Mutating a helical minibinder against ribosomal protein uL29

The starting design was a 91-residue minibinder with three helices, the second and third lying against the helices of its target, large ribosomal subunit protein uL29 from a Chloroflexia bacterium. All structures and binding changes described here came from a computer model's assessment of predicted complexes, and none was measured.

Target sequence: MNATEIRALDDIQLEGQLTALHGEWRDLRFDEAVGKLTTTSRIREIRRSIARIHTIRTERTLDAALQAGEPIRQKRRERSAPSWKGKKR

Starting design: SSKAIRRKLKAELRRMSRELRSMARELRRRIAAEGDDDESYEELMRSMLRAADVADDIASSDASESKLAQLIAAITTPLLEHSDFLEILSS

Folding the sequences together gives this model.
């Protein structure tokens, strides 16, 4: 799945997809270990999909925690207007 | 006391931040060794570093005990998931 498709899933659907991908990866590893042919492209695709899911879950979890509490003042987060003085960007 | 509790929670956030940064370095190393330089891994590394940055910022702030605890709980799940993912990558 690409990033756009994964971002359309809710948290329950994300968890279901993650569980399914881990299961498929485990099965493919067992198939390879017992000498069955497995496609390396599928294994690579599974790894990439899992990485995308973890990224999105981390973003959602962090954003929810920050919004649930008191806001944190962050004047420099948006890279202020033309940075004639802001050096570390 | 509540000051002591907040100090311990801030120290925990800083420890979690160090772990997140260590995992991001490990992921970068694994990607280089595998030759699979897909954007999905770069995005994951950035999410780890963002979480680490947020943890450091809040640990250095006047955040309440409740806010500190909420962030620790929120970061714990990603830490475990990323650690498990890195182990799977090495197998």
């Amino acid at each position: 799945m690409n990033a756009t498709e994964i971002r359309a899933l809710d948290d329950i659907q994300l968890e279901g997809q993650l569980t399914a991908l881990h299961g498929e990866w485990r099965d493919l590893r067992f198939d390879e270990a017992v000498g069955k042919l497995t496609t390396t492209s599928r294994i690579r695709e599974i790894r990439r999909s899992i990485a995308r899911i973890h990224t999105i879950r981390t973003e959602r979890t962090l954003d929810a925690a920050l919004q649930a509490g008191e806001p944190i003042r962050q004047k420099r987060r948006e890279r202020s207007a033309p940075s004639w003085k802001g050096k570390k960007r | 006391s509540s000051k002591a509790i907040r100090r311990k929670l801030k120290a925990e956030l800083r420890r979690m931040s160090r772990e997140l940064r260590s995992m991001a370095r490990e992921l970068r190393r694994r990607i280089a060794a595998e030759g699979d330089d897909d954007e999905s891994y770069e995005e994951l590394m950035r999410s780890m570093l963002r979480a680490a940055d947020v943890a450091d910022d809040i640990a250095s702030s006047d955040a309440s005990e409740s806010k500190l605890a909420q962030l620790i709980a929120a970061i714990t799940t990603p830490l475990l998931e990323h650690s498990d993912f890195l182990e799977i990558l090495s197998s």

The binder's Glu34, Asp36 and Asp38 formed salt bridges with a basic patch on the target made of Arg47, Arg48 and Arg52, and the binder's Tyr41 lay against the same patch. Along its second helix, Leu44 met the target's Ala51 and His54, and Val54 met the target's Leu62 and Leu66. From its third helix, Phe85 covered the target's Ile50, Ala51 and His54, while Ile88 reached the target's His22 and Trp25. Each variant was compared with the parent sequence, meaning the best design up to that point. Mutations always refer to the binder.

Asp37→Glu/Ile88→Phe was predicted to be harmless, and the parent sequence was kept. Loop position 37 had no stable target contact with either acid, and Phe88 met the target's His22 and Trp25 just as isoleucine had. The binder's Asp36 lost its salt bridge to the target's Arg48, while smaller adjustments elsewhere may have compensated.

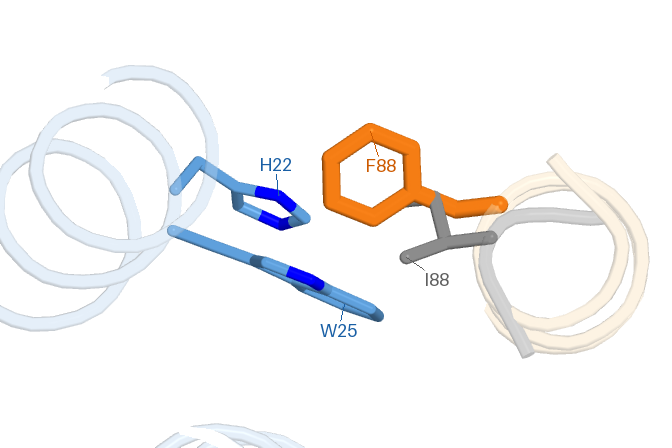
Ile88→Phe beside the target's His22 and Trp25, with the old side chain gray, the new one orange and target residues blue. Throughout, dashed lines are the polar contacts of just the one model drawn; the text goes by what most predictions agree on, which may be fewer bonds.

With Tyr41→Lys/Ser61→Tyr, predicted affinity decreased sharply, and the model could not place the binder reliably. Tyr41 had rested on the target's Arg47, Arg48 and Ala51, whereas loop residue Ser61 had no lasting contact. A positive charge among arginines is a plausible culprit, though it was not tested alone.

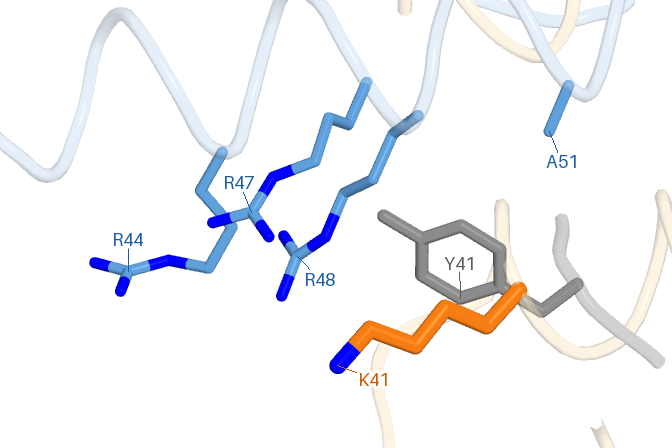
Tyr41→Lys overlaid on the parent's pose, with the target's Arg44, Arg47, Arg48 and Ala51.

Asp36→Tyr/Glu43→Tyr/Leu71→Glu/Pro78→Gln was predicted to be very harmful. No dependable complex emerged. The variant removed the acid that paired with the target's Arg48 and put a charge where Leu71 had grazed the target's Leu62 and Ala65; either could have contributed.

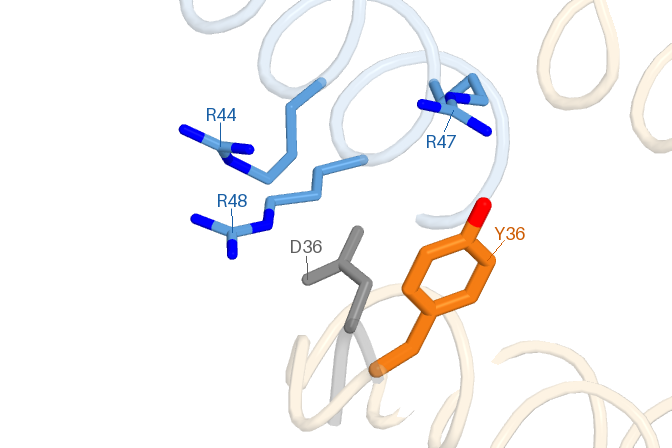
Asp36→Tyr overlaid on the parent's pose, near the target's Arg44, Arg47 and Arg48.

Asp38→Trp/Val54→Pro/Phe85→Met/Ser91→Glu brought a large decrease in predicted affinity and left the binding mode uncertain. Asp38 had bridged the target's Arg48 and Arg52, and Phe85 had supplied a broad aromatic surface. Proline may also have disrupted the second helix where Val54 met the target's leucines.

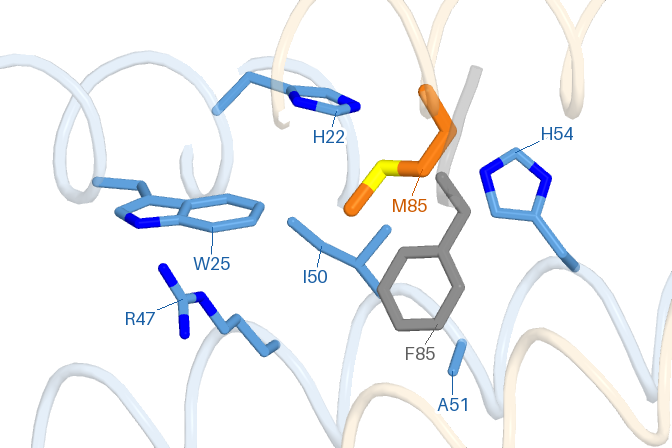
Phe85→Met among the target's His22, Trp25, Arg47, Ile50, Ala51 and His54.

Asp57→Ser/Ile88→Phe was predicted to be helpful and became the parent sequence. This time the ring at 88, near the end of the third helix, reached the target's Arg47 and Ile50 as well as His22 and Trp25, apparently filling that site more fully. Position 57 made no steady contact before or after. Since Phe88 had brought no gain alongside Glu37, the ring cannot take sole credit.

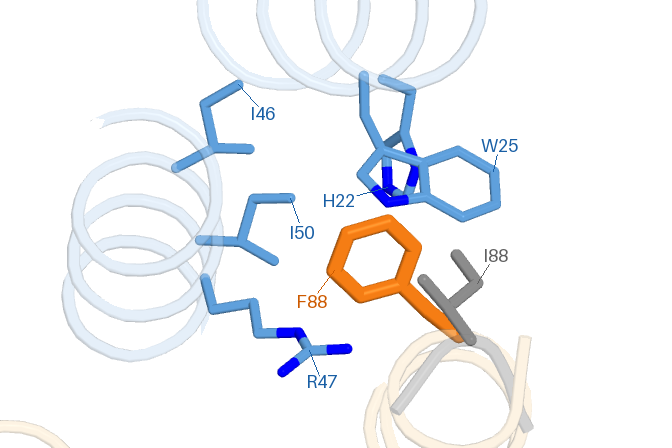
Ile88→Phe with the target's His22, Trp25, Ile46, Arg47 and Ile50.

Predicted affinity fell steeply with Tyr41→Gln/Ala74→Ile, for which no trustworthy pose was found. Glutamine is neutral, so charge repulsion could not explain this result. Losing the ring that lay against the target's arginines might, as might crowding where Ala74 had skimmed the target's Thr61 and Ala65.

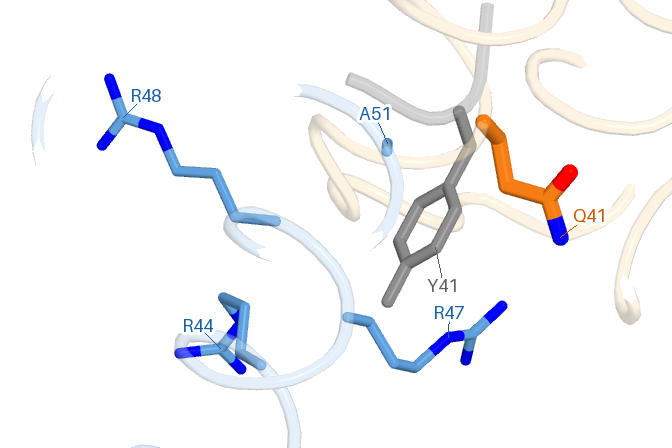
Tyr41→Gln beside the target's Arg44, Arg47, Arg48 and Ala51.

Lys67→Pro/Phe85→Leu was predicted to be harmful. Leucine still met the target's Ile50 and Ala51 but no longer reached His54, suggesting that the larger ring covered this surface better. Proline gave up lysine's light contacts around the target's Leu66 and may have strained the binder's third helix.

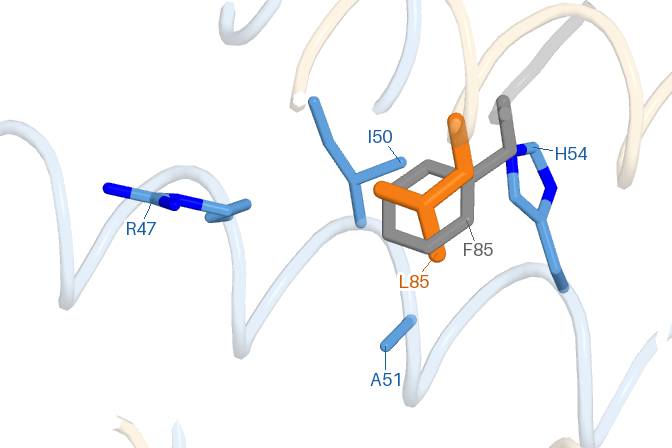
Lys67→Pro's companion mutation, Phe85→Leu, with the target's Arg47, Ile50, Ala51 and His54.

Glu19→Gln/Lys67→Phe decreased predicted affinity. Phe67 sat more firmly on the target's Leu66, Gly69 and Glu70 than lysine had, and position 19 stayed out of the interface. At the other end, however, the binder's Asp36 and Tyr41 both lost hold of the target's Arg48, which may have outweighed the new packing.

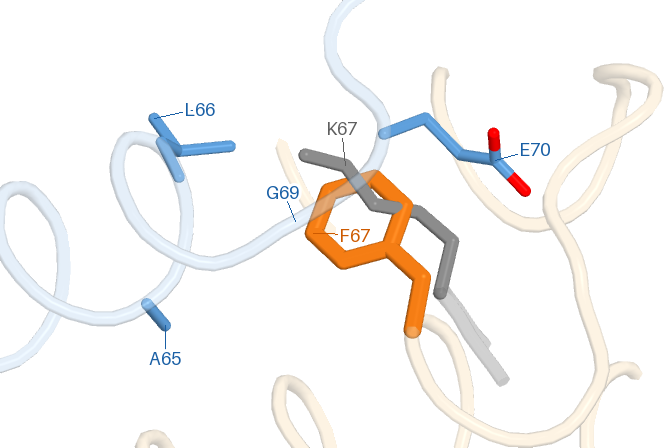
Lys67→Phe near the target's Ala65, Leu66, Gly69 and Glu70.

Gln70→Ile/His82→Asn left predicted affinity about unchanged and was not adopted. Both positions lie on the third helix. Ile70 settled against the target's Ala65 and Ala68, while Asn82 lacked the hydrogen bond that histidine had made to the target's Thr58. The gain and loss may have cancelled.

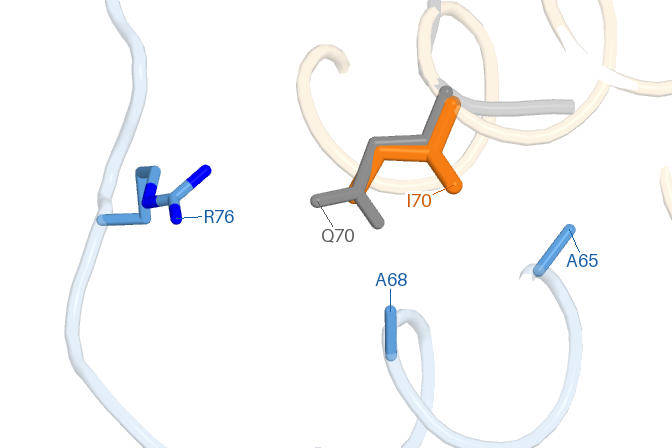
Gln70→Ile with the target's Ala65, Ala68 and Arg76, the old binder overlaid on the new pose.

Asp38→Tyr/Glu81→Asp was predicted to be harmful. The shorter acid at 81 kept both its salt bridge to the target's Arg57 and its contact with His54. Tyr38, in contrast, lost the links to the target's Arg48 and Arg52, and the binder's Asp36 lost its salt bridge too, making the loop the likelier source of the decline.

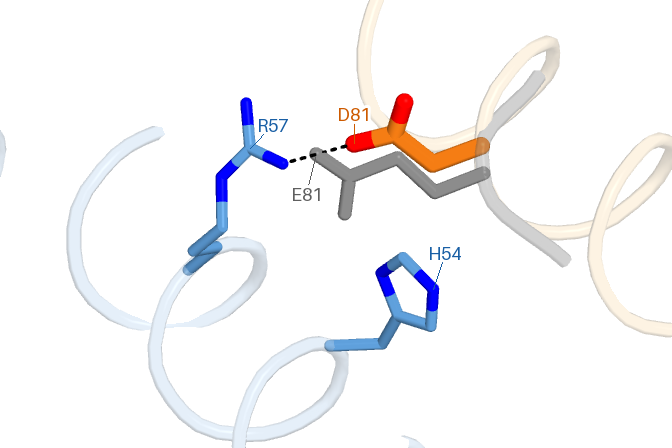
Glu81→Asp beside the target's His54 and Arg57.

For Ser40→Gln/Gln70→Ser, predicted affinity decreased greatly. Gln40 still touched the target's Arg48 and Arg52, but salt bridges from the binder's Asp36 to the former and Asp38 to the latter disappeared. The longer side chain may have got in their way. Position 70 had only a faint contact before and after.

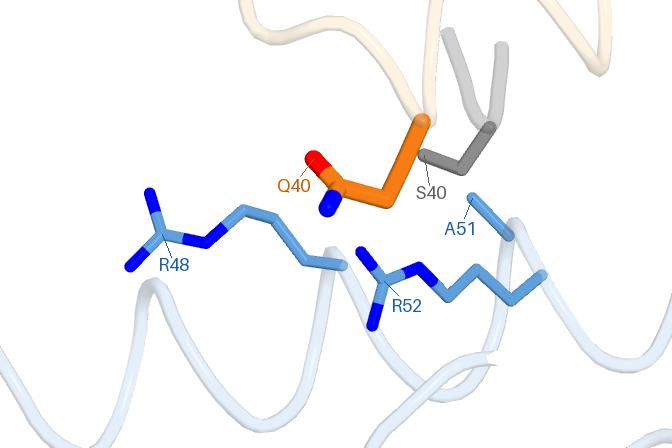
Ser40→Gln with the target's Arg48, Ala51 and Arg52.

Glu43→Asn/Ser47→Asp/Arg50→Glu/Leu89→Phe was predicted to be strongly harmful, and the model settled on no convincing arrangement. The binder's Arg50 had paired with the target's Glu59, and its Ser47 had touched the target's Thr55 and Thr58. Acids at both positions could have been repelled by that glutamate.

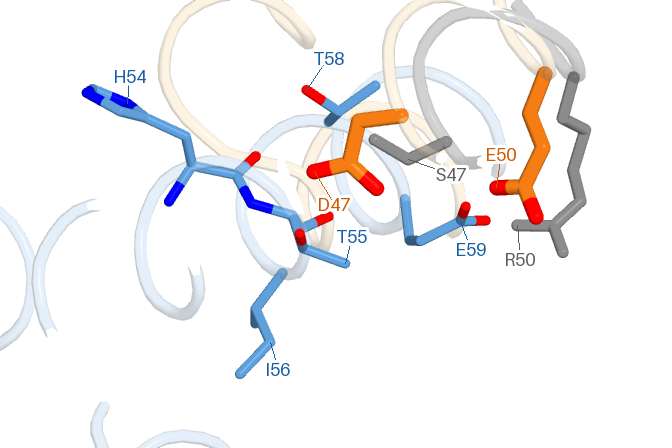
Arg50→Glu and Ser47→Asp overlaid on the parent's pose, with the target's His54, Thr55, Ile56, Thr58 and Glu59.

Asp36→Leu/Tyr41→Thr/Glu43→Ile/Glu81→Gln also lowered predicted affinity sharply, with no reliable docked structure. It removed the acids facing the target's Arg48 and Arg57 together with the tyrosine ring, so the damage could not be assigned to any one change.

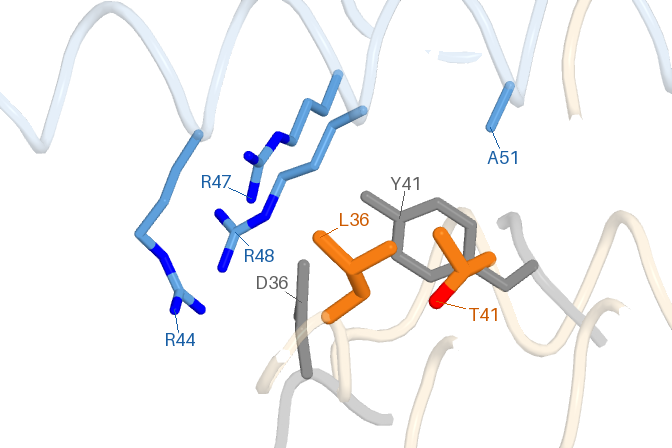
Tyr41→Thr and Asp36→Leu near the target's Arg44, Arg47, Arg48 and Ala51.

With Glu34→Ser/Leu44→Arg, predicted affinity decreased. Serine lost the first helix's salt bridge to the target's Arg47. The new arginine hydrogen-bonded to the target's Thr58 and the backbone of His54, but gave up leucine's contact with the target's Ala51. Those polar bonds apparently did not make up for the losses.

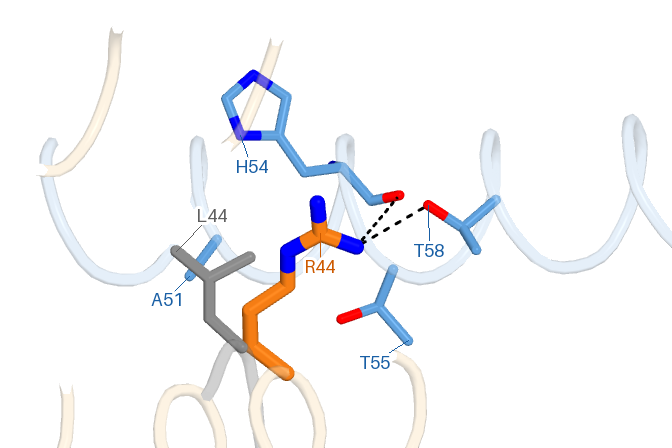
Leu44→Arg with the target's Ala51, His54, Thr55 and Thr58.

Arg50→Ile/Lys67→Glu was predicted to be harmful. Isoleucine traded a salt bridge with the target's Glu59 for a glancing touch on Leu62, while Glu67 lay against the target's loop at Gly69, Pro71 and Ile72. The binder's distant Glu34 also lost its pairing with the target's Arg47, so weaker charge pairing may explain the result.

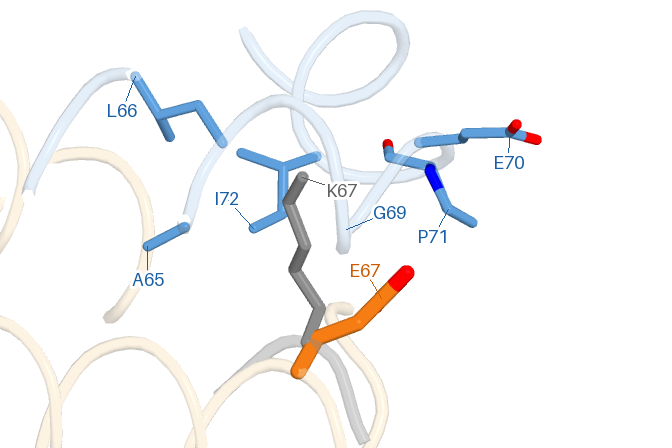
Lys67→Glu with the target's Ala65, Leu66, Gly69, Glu70, Pro71 and Ile72.

Tyr41→Trp/Leu89→Glu reduced predicted affinity. Tryptophan kept the target's Arg47 and Ala51 but missed Arg48. Glu89 gained a salt bridge to that same Arg47, yet the neighboring Phe88 lost contact with it and Phe85 lost the target's Ala51. The new charge pair may have come at the expense of aromatic packing.

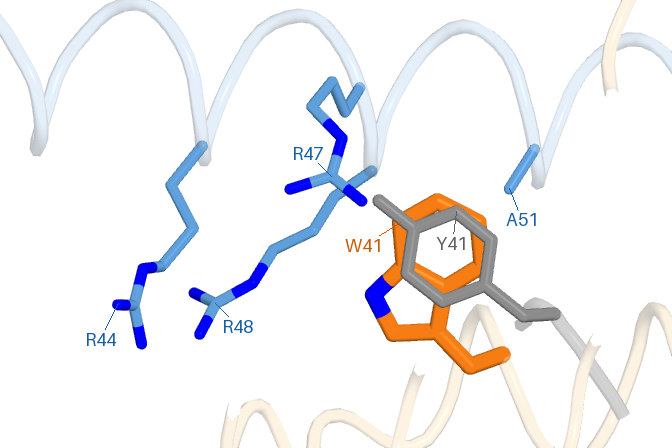
Tyr41→Trp beside the target's Arg44, Arg47, Arg48 and Ala51.

Ser47→Val/Ala51→Val/Pro78→Ile/Ser91→Gln increased predicted affinity and became the parent sequence. Val47 faced the target's Thr55 and Thr58, and Ile78 its Thr58 and Thr61, the same partners as before, while Val51 and Gln91 made only light contacts. The contacts alone did not explain the gain. Branched nonpolar side chains may have suited the threonine methyl groups, and removing proline may have steadied the third helix.

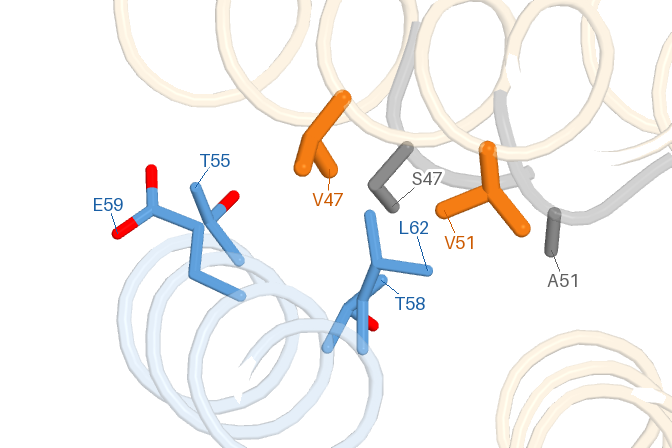
Ser47→Val and Ala51→Val with the target's Thr55, Thr58, Glu59 and Leu62.

Ser40→Ala/Glu43→Asp was predicted to be harmless but offered no gain, so the parent sequence stayed. Alanine kept serine's contacts with the target's Arg48 and Arg52, suggesting that the hydroxyl was dispensable. Either acid at 43 only brushed the target's Thr55.

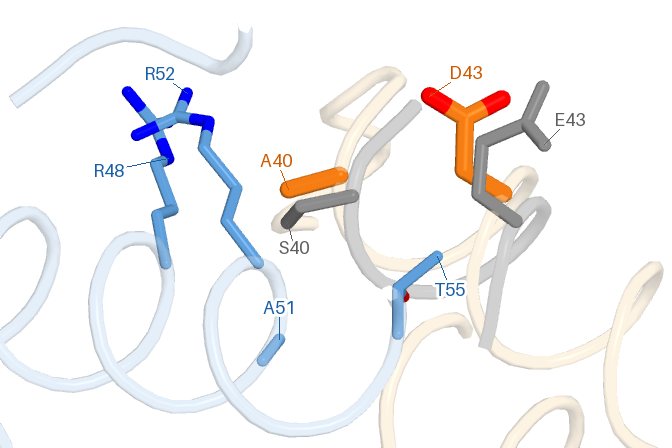
Ser40→Ala and Glu43→Asp with the target's Arg48, Ala51, Arg52 and Thr55.

The best design overall carried Ser47→Val/Ala51→Val/Asp57→Ser/Pro78→Ile/Ile88→Phe/Ser91→Gln. Its interface was modelled with confidence, and its predicted affinity was far higher than that of the starting design.

Final design: SSKAIRRKLKAELRRMSRELRSMARELRRRIAAEGDDDESYEELMRVMLRVADVADSIASSDASESKLAQLIAAITTILLEHSDFLEFLSQ

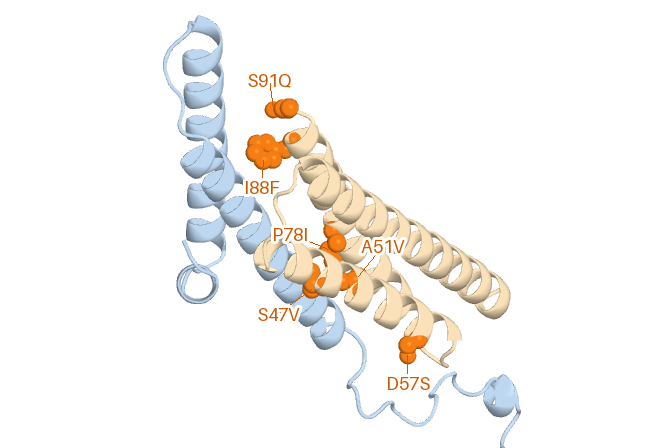
The final complex, with the target pale blue, the binder pale orange and side chains that differ from the start as orange spheres.

Because mutations always came in groups, the lessons for individual positions are inferences. Against the target's arginines, the predictions favored acids at binder positions 34, 36, 38 and 81, tyrosine at 41 and a small side chain at 40. Along the target's long helical face, they favored nonpolar residues, namely Leu44, Val47, Val54 and Ile78, with Phe85 over the target's Ile50 and His54 and Phe88 beside its His22 and Trp25.

The predictions argued against stripping acids from the binder's 34–38 stretch, replacing its Tyr41, Arg50 or Lys67, placing acids near the target's Glu59, or introducing proline into the contacting helices. New contacts at the edges of the interface did not pay off when the salt bridges and aromatic packing already in place were lost.